# Shaping a nanobody interface with Cas2

The target is the CRISPR-associated endoribonuclease Cas2 from Parasutterella.

Target sequence: MYTHFLICYDIPNTPKRTKFAEMLKDLGLVALQKSVFYGALTATERHALDFSSRKLLGAEDKCLCIPCVLKPEEFKKSIGYEDFEYSEPDSYGFI

Starting nanobody, numbered sequentially along the chain: QWQLVESGGGLVQAGGSLRLSCTASGFIFSTALMAWYRQTAGNEREWVAFITSSEIIIYAKSVKGRFTISRDNAKNTVYLQMNSLKPEDTAVYYCATNERGRIRAKMDHWGQGTPVTVSS

Computed backbone of the complex, before any changes:
């Protein structure tokens, strides 16, 4: 079971911010813009993100992780997203 | 030529512990996703744990809380610490990798496997 999330963050330290973005990409999330990611996570993946985020992020950092489904027809009305395409990742444990 | 070599398998009593190791060569280890799978007789391989280069870690439900995956990029090695072992954990354990570095992607390379037997 997947839940879609919009993830927005403000991480002032550049090496930390780069590592956090890599974590999101490793989970199959896609960058919509700078410091804004979107995609589907299972409950296990969501918990893994939380666990790793607590290890990396400190008191100066902020991260919103909001359940959110982007409907393509409505999203494409946004400036700069007229040709937006999103595909779900492969099956979990794909061989 | 890539290579994945598992070690550390063997026979152990239920409740015991084993530590598996997998040493890699022939690809860029530090950016790869590393994984452990296992296979019982007559069944397909099943995933056990994944670890990404950014240290996102995912466990199969059946092993969460008992197994710990870790990696040492300096030694090109991934580990699986297996505690509180049960007879159901008896399998051949395989190291696997994908060079794309992300979960939910096809594994590119597989080791030969290391057998683990857990007796009652």
């Amino acid at each position: 079971m997947y839940t879609h999330f919009l993830i927005c963050y403000d991480i002032p330290n550049t090496p930390k911010r780069t590592k956090f973005a890599e974590m999101l990409k490793d989970l199959g999330l896609v960058a919509l813009q700078k410091s804004v990611f979107y995609g589907a996570l299972t409950a296990t993946e969501r918990h893994a993100l939380d666990f790793s985020s607590r290890k990396l992020l400190g008191a100066e950092d902020k991260c919103l992780c909001i359940p959110c489904v982007l409907k393509p027809e409505e999203f494409k009305k946004s400036i700069g997203y007229e040709d937006f395409e999103y595909s779900e990742p492969d099956s979990y444990g794909f061989i | 030529q890539w290579q994945l070599v598992e070690s550390g398998g063997g026979l152990v009593q239920a409740g015991g512990s084993l530590r598996l190791s997998c040493t890699a060569s022939g690809f860029i280890f530090s950016t790869a996703l590393m994984a452990w799978y296992r296979q019982t007789a007559g069944n397909e391989r099943e995933w056990v744990a994944f670890i990404t280069s950014s240290e996102i870690i995912i466990y199969a439900k059946s092993v969460k809380g008992r197994f710990t995956i870790s990696r040492d990029n300096a030694k090109n090695t991934v580990y699986l610490q297996m505690n509180s072992l049960k007879p159901e954990d008896t399998a051949v354990y395989y190291c696997a990798t994908n060079e794309r570095g992300r979960i939910r992607a096809k594994m590119d390379h597989w080791g030969q496997g290391t057998p683990v037997t857990v007796s009652s």

All structures and outcomes here are computed predictions, untested by experiment.

## Where CDR2 and CDR3 meet the target

The first mutant combines F50→Y in CDR2 with I103→L in CDR3. F50 rests against target Y92 and G93, while I103 contacts target L27 and E45 and shares a main-chain hydrogen bond with target D26. The pair underperforms the starting design in silico. No reliable binding arrangement emerges, so neither the added hydroxyl nor the shifted branch can be singled out.

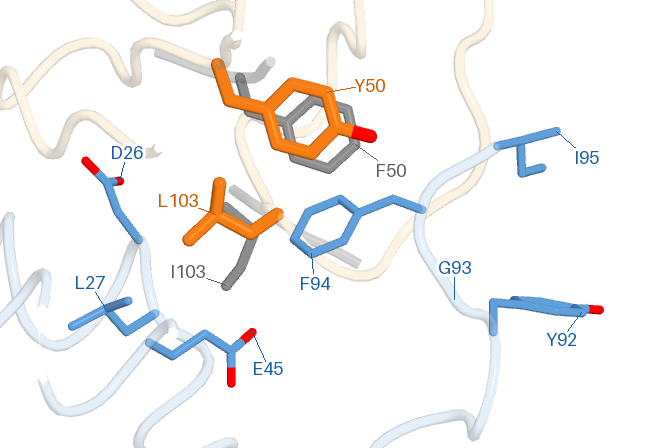
I103→L and F50→Y, with old side chains gray, new ones orange, and target residues including D26, L27 and Y92 blue. In every panel, a dashed line is a polar contact in that particular model; the text counts only contacts that most of the models share.

E55→D and I58→L both fall in CDR2, where E55 grazes target S52 and I58 lies against target T44, E45 and Y92. The predicted effect is neutral, and neither is kept. D55 only brushes target K19 and S52, L58 holds target T44 and E45 but leaves Y92, and binder R104 loses its hydrogen bond to target Y2. Those lost contacts may be worth little.

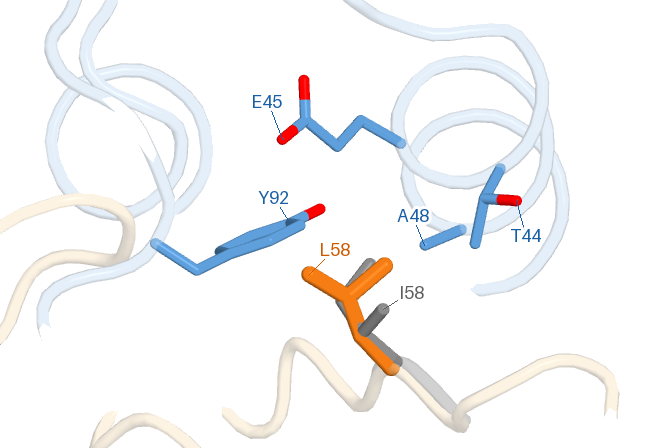
I58→L beside target T44, E45, A48 and Y92.

I28→T changes a CDR1 residue with no persistent target contact. It comes with R104→S in CDR3, where the arginine forms a salt bridge with target E45, hydrogen bonds to target Y2 and the backbone of L27 and A40, and lies along target P89 to Y92. The modelled interface improves, making this the running best. T28 stays clear of the target, S104 merely skims target Y92, and binder I56 and I103 shed some packing. The contacts do not explain the gain, though accommodating a bulky, charged arginine may have cost more than its bonds returned.

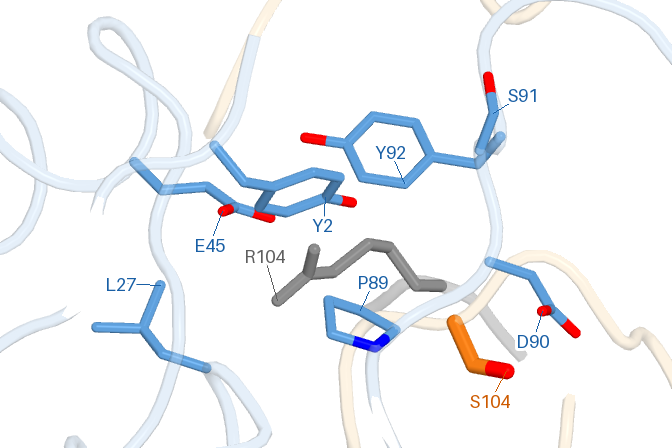
R104→S among target Y2, L27, E45 and P89 to Y92.

The next mutant pairs I58→Y, at the contact with target T44, E45 and Y92, with S104→I, where serine lightly meets target Y92. It is predicted to bind far worse and cannot be placed with confidence. Both side chains grow near the same target tyrosine, so crowding is plausible.

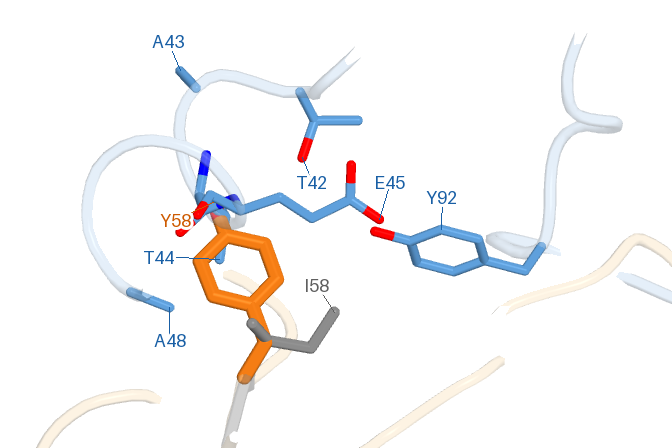
I58→Y laid onto the earlier design's pose, near target T44, E45 and Y92.

## CDR2 against the target helices

S53→I, I56→W and A105→M come together. In CDR2, S53 grazes target D26 and I56 sits on the hydrophobic target pair M23 and L27; in CDR3, A105 meets target D90 and Y92. The modelled interface deteriorates sharply, leaving no trustworthy contacts to read. All three substitutions add bulk, and the indole could be too much for a patch that accommodates isoleucine, but its effect is not isolated.

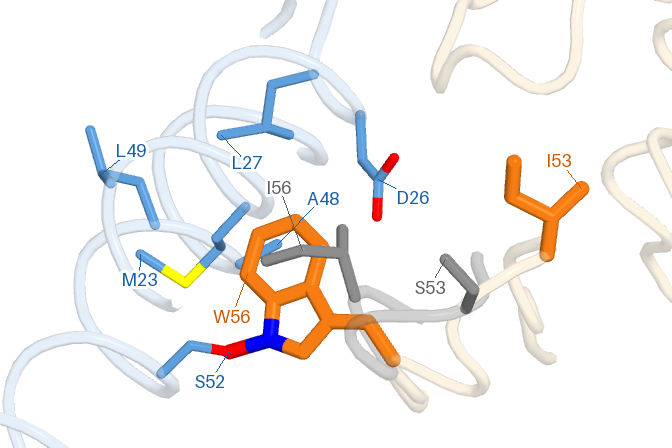
I56→W and S53→I with target M23, D26, L27 and A48.

S54→F replaces a CDR2 serine that contacts target K19 and M23 and hydrogen bonds to target D26 through both side chain and backbone. Its partner, G101→H, replaces a CDR3 glycine at the fringe of that aspartate. The predicted effect is strongly negative, and the binding mode becomes uncertain. Phenylalanine has no hydroxyl to offer the carboxylate, a likely cost, although histidine may also disturb CDR3.

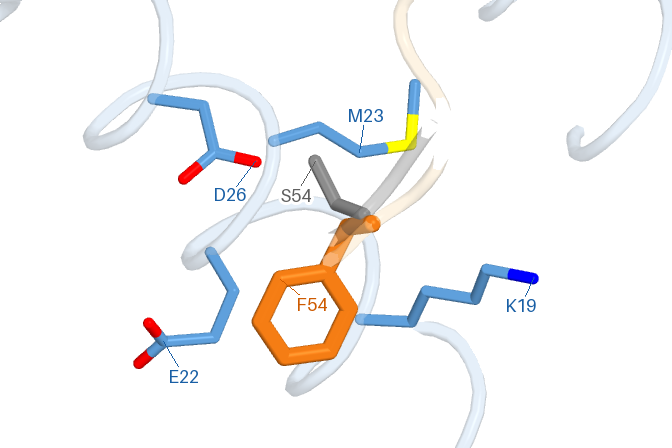
S54→F facing target K19, E22, M23 and D26.

S54→T alters the same serine at target D26, while I58→M alters the isoleucine on target T44, E45 and Y92. This mutant underperforms the running best by a wide margin in silico, with no dependable placement. Threonine retains a hydroxyl, so the trouble could lie in its extra methyl or in the longer, more flexible methionine.

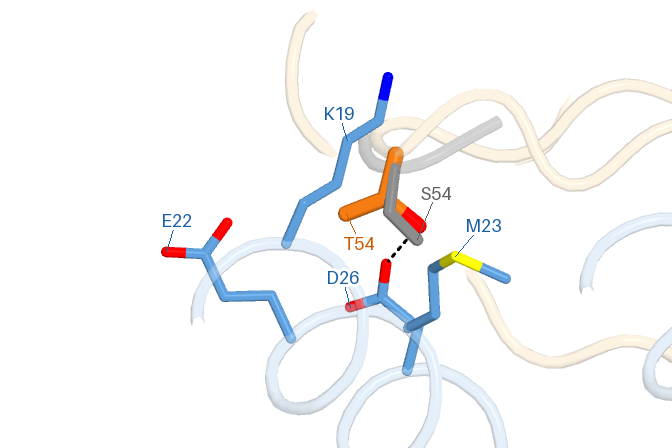
S54→T alongside target K19, E22, M23 and D26.

F50→D, I57→L and I58→L all lie in CDR2. F50 leans on target Y92, I57 just reaches target A48, and I58 covers target T44, E45 and Y92. The modelled interaction gets much weaker, and its geometry is unresolved. Since I58→L was tolerated earlier, suspicion falls mainly on trading an aromatic ring for a charge beside target Y92, without clearing I57→L.

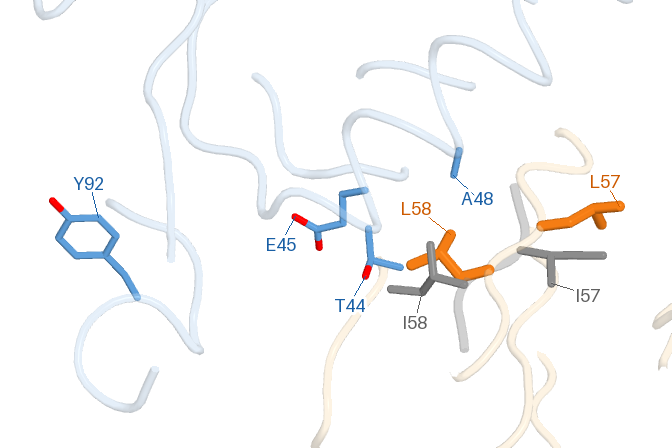
I58→L and I57→L near target T44, E45, A48 and Y92.

T52→R and R102→Y approach target D26 from CDR2 and CDR3 respectively. Both old residues touch it, and T52 also hydrogen bonds to it. Binding is predicted to be far worse, with no convincing complex. Arginine complements the aspartate in charge, but may be too long for a site that threonine already reaches; the tyrosine's share is unknown.

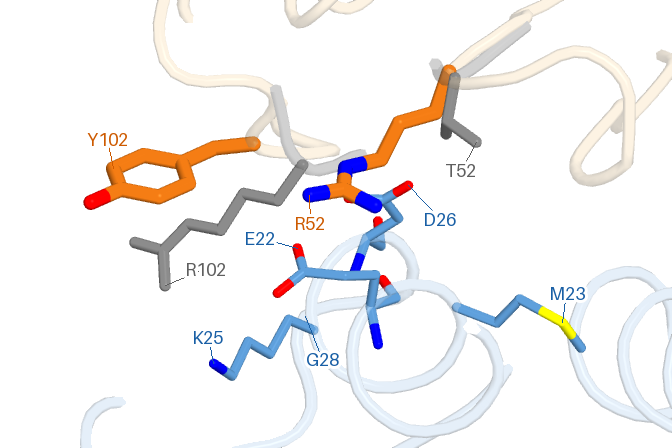
R102→Y and T52→R laid onto the earlier design's pose, around target K25, D26 and G28.

S54→T is now paired with I58→L. The serine again starts on target K19, M23 and D26, and the isoleucine on target T44, E45 and Y92. The predicted effect is positive, and both substitutions join the running best. T54 keeps a hydrogen bond to target D26 and contacts E22 and M23, while L58 sits on target T44 and E45. In the framework, binder Y37 gains a hydrogen bond to the backbone of target Y92, and binder R45 reaches target I95.

Only position 58 separates this mutant from the one carrying S54→T and I58→M, so leucine is clearly favored over methionine here, perhaps for its compact shape. Whether T54 or L58 drives the gain over the previous running best is less certain.

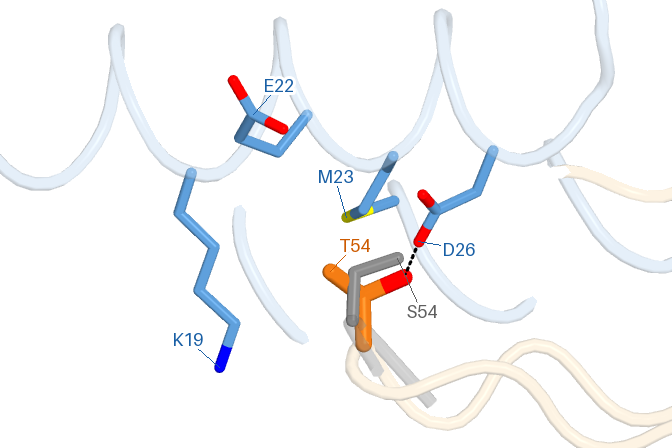
S54→T against the target helix bearing K19, E22, M23 and D26.

## CDR3 and its CDR2 neighbors

S53→Y, I103→F and A105→L span both loops. S53 lies at the edge of target D26, I103 bonds to that residue's backbone and touches target Y92, and A105 rests on target D90 and Y92. The modelled interface deteriorates greatly, and the nanobody has no well-defined position. Three larger side chains may simply hold the surfaces apart.

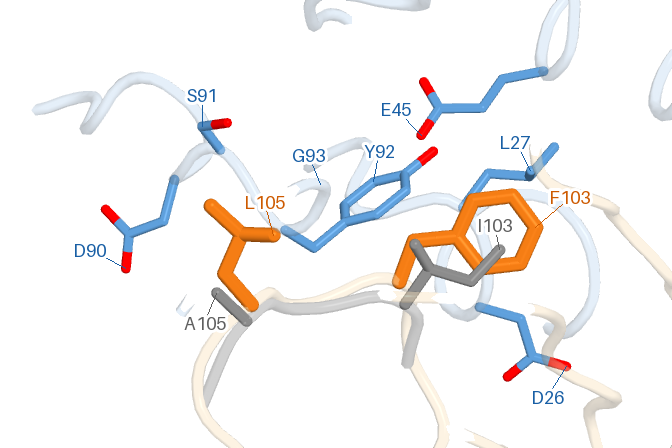
I103→F and A105→L laid onto the earlier design's pose, near target D26, D90 and Y92.

I56→M changes the residue lying on target L27, and G101→R changes the glycine skirting target D26. Together they are predicted to bind much worse. The new contacts are too uncertain to interpret, but losing either the isoleucine's rigid shape or the glycine's backbone freedom could matter.

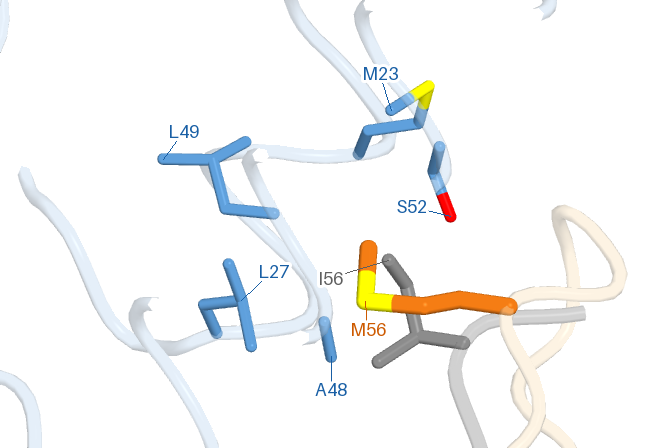
I56→M near target M23, L27 and A48.

Within CDR3, G101→S replaces that same glycine near target D26, and I103→V shortens the residue that meets target Y92 and the D26 backbone. Modest as these changes are, the predicted effect is strongly negative, with no credible docking. Valine could still make the main-chain bond, so reduced packing or an altered loop shape seems the likelier cause.

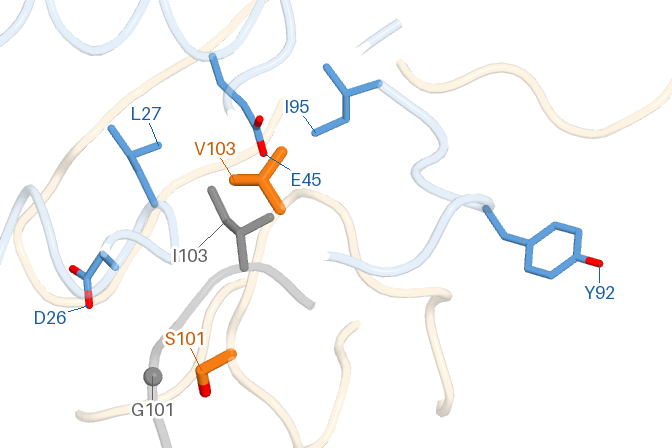
I103→V and G101→S with target D26, L27 and Y92.

G101→F and R102→Q alter neighbors at target D26, which the glycine grazes and the arginine presses against. The modelled interaction gets weaker, and the running best stands. F101 hardly engages the aspartate, while Q102 hydrogen bonds to the backbone of target K25 and contacts G28. Binder S53 and S104 gain hydrogen bonds to target D26 and D90 respectively, but binder T52 loses its bond to target D26 and A105 comes off target Y92. This mixed exchange offers no clear explanation.

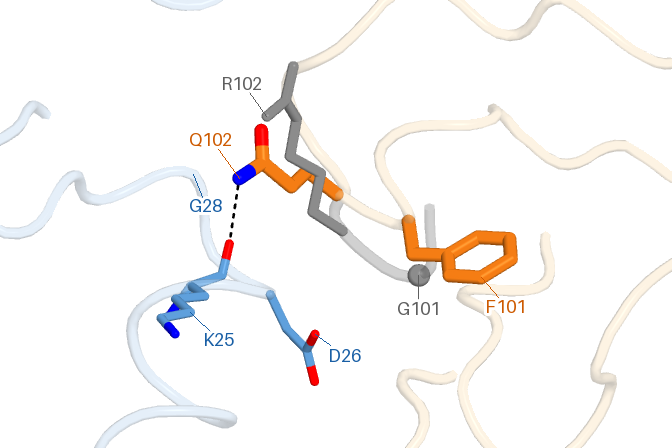
R102→Q and G101→F beside target K25, D26 and G28.

## Around the target's C-terminal tail

R100→S, A105→G and M107→L all sit in CDR3. Of the old residues, only A105 has steady contacts, with target D90 and Y92. The mutant outperforms the running best in silico, and all three substitutions are carried forward. S100 remains off the target, G105 skims target D90, S91, Y92 and I95, and L107 brushes target I95. Binder K106 now meets target D90, R102 moves from target D26 to G28, and T52 loses its hydrogen bond to target D26. Glycine may let the loop settle along the tail, though no single substitution can take the credit.

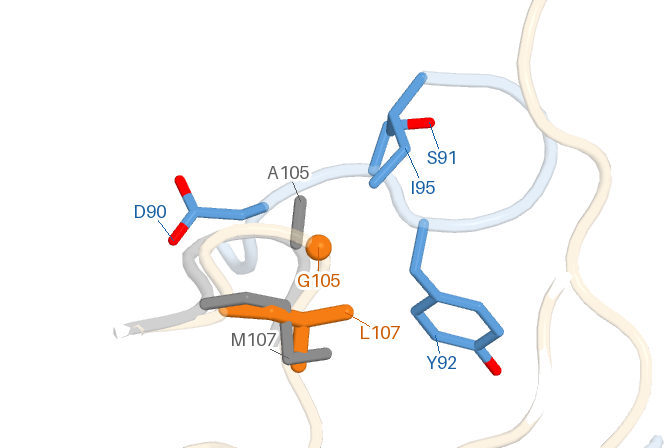
A105→G and M107→L along target D90, S91, Y92 and I95.

In CDR2, F50→Y adds a hydroxyl to the ring against target Y92, while I56→L moves the branch of a side chain touching target L27 and A48. The modelled interaction becomes far weaker, and no reliable pose remains. Both mutants containing Y50 fare poorly, suggesting that the hydroxyl is unwelcome, but every mutant that replaces I56 does too.

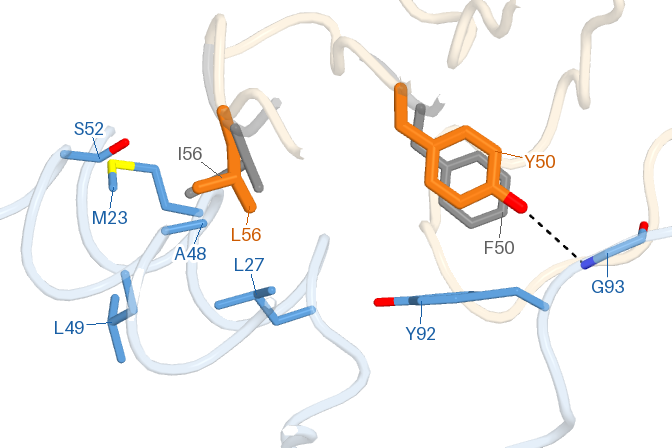
I56→L and F50→Y with target L27, A48, Y92 and G93.

## What this surface asks of a binder

The overall best design carries I28→T, S54→T, I58→L, R100→S, R104→S, A105→G and M107→L. Its interface is modelled with confidence, and it is predicted to bind far better than the starting nanobody.

Final sequence: QWQLVESGGGLVQAGGSLRLSCTASGFTFSTALMAWYRQTAGNEREWVAFITSTEIILYAKSVKGRFTISRDNAKNTVYLQMNSLKPEDTAVYYCATNESGRISGKLDHWGQGTPVTVSS

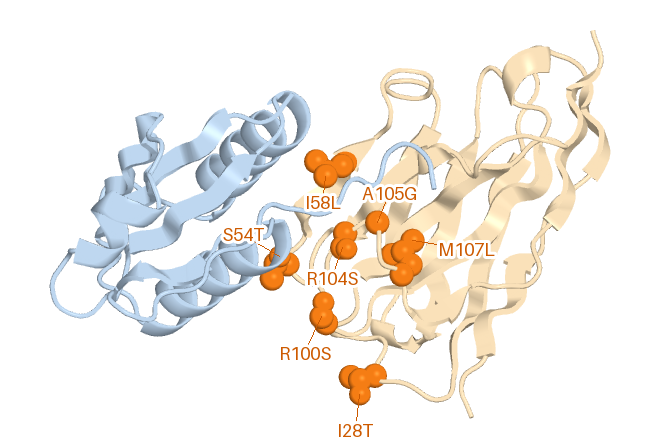
The whole final complex, with the target pale blue, the binder pale orange and side chains that differ from the start as orange spheres.

At target D26, the predictions favor small hydroxyl-bearing residues at binder positions 52 and 54, together with a main-chain hydrogen bond from I103. The bond from position 54 persists through each running best, whereas that from T52 appears dispensable. Binder E55 adds a salt bridge to target K19. Branched aliphatic side chains suit the helical faces, with I56 on target L27 and A48, and L58 on target T44 and E45.

The target's tail is held by hydrophobic packing and bonds to its backbone. Binder F50 and I103 flank target Y92, framework Y37, W47 and R45 bond to the main chain of target Y92, G93 and I95 respectively, and binder W110 covers target I95. Nearby, the predictions favor a CDR3 with small residues at 104 and 105, where S104 hydrogen bonds to target D90.

They argue against added bulk at binder positions 52, 53 and 105, an aromatic at 54, methionine or tyrosine at 58, and replacing F50, I56, G101 or I103, even conservatively. Except for methionine at 58, these cautions rest on combined substitutions whose individual effects remain unresolved.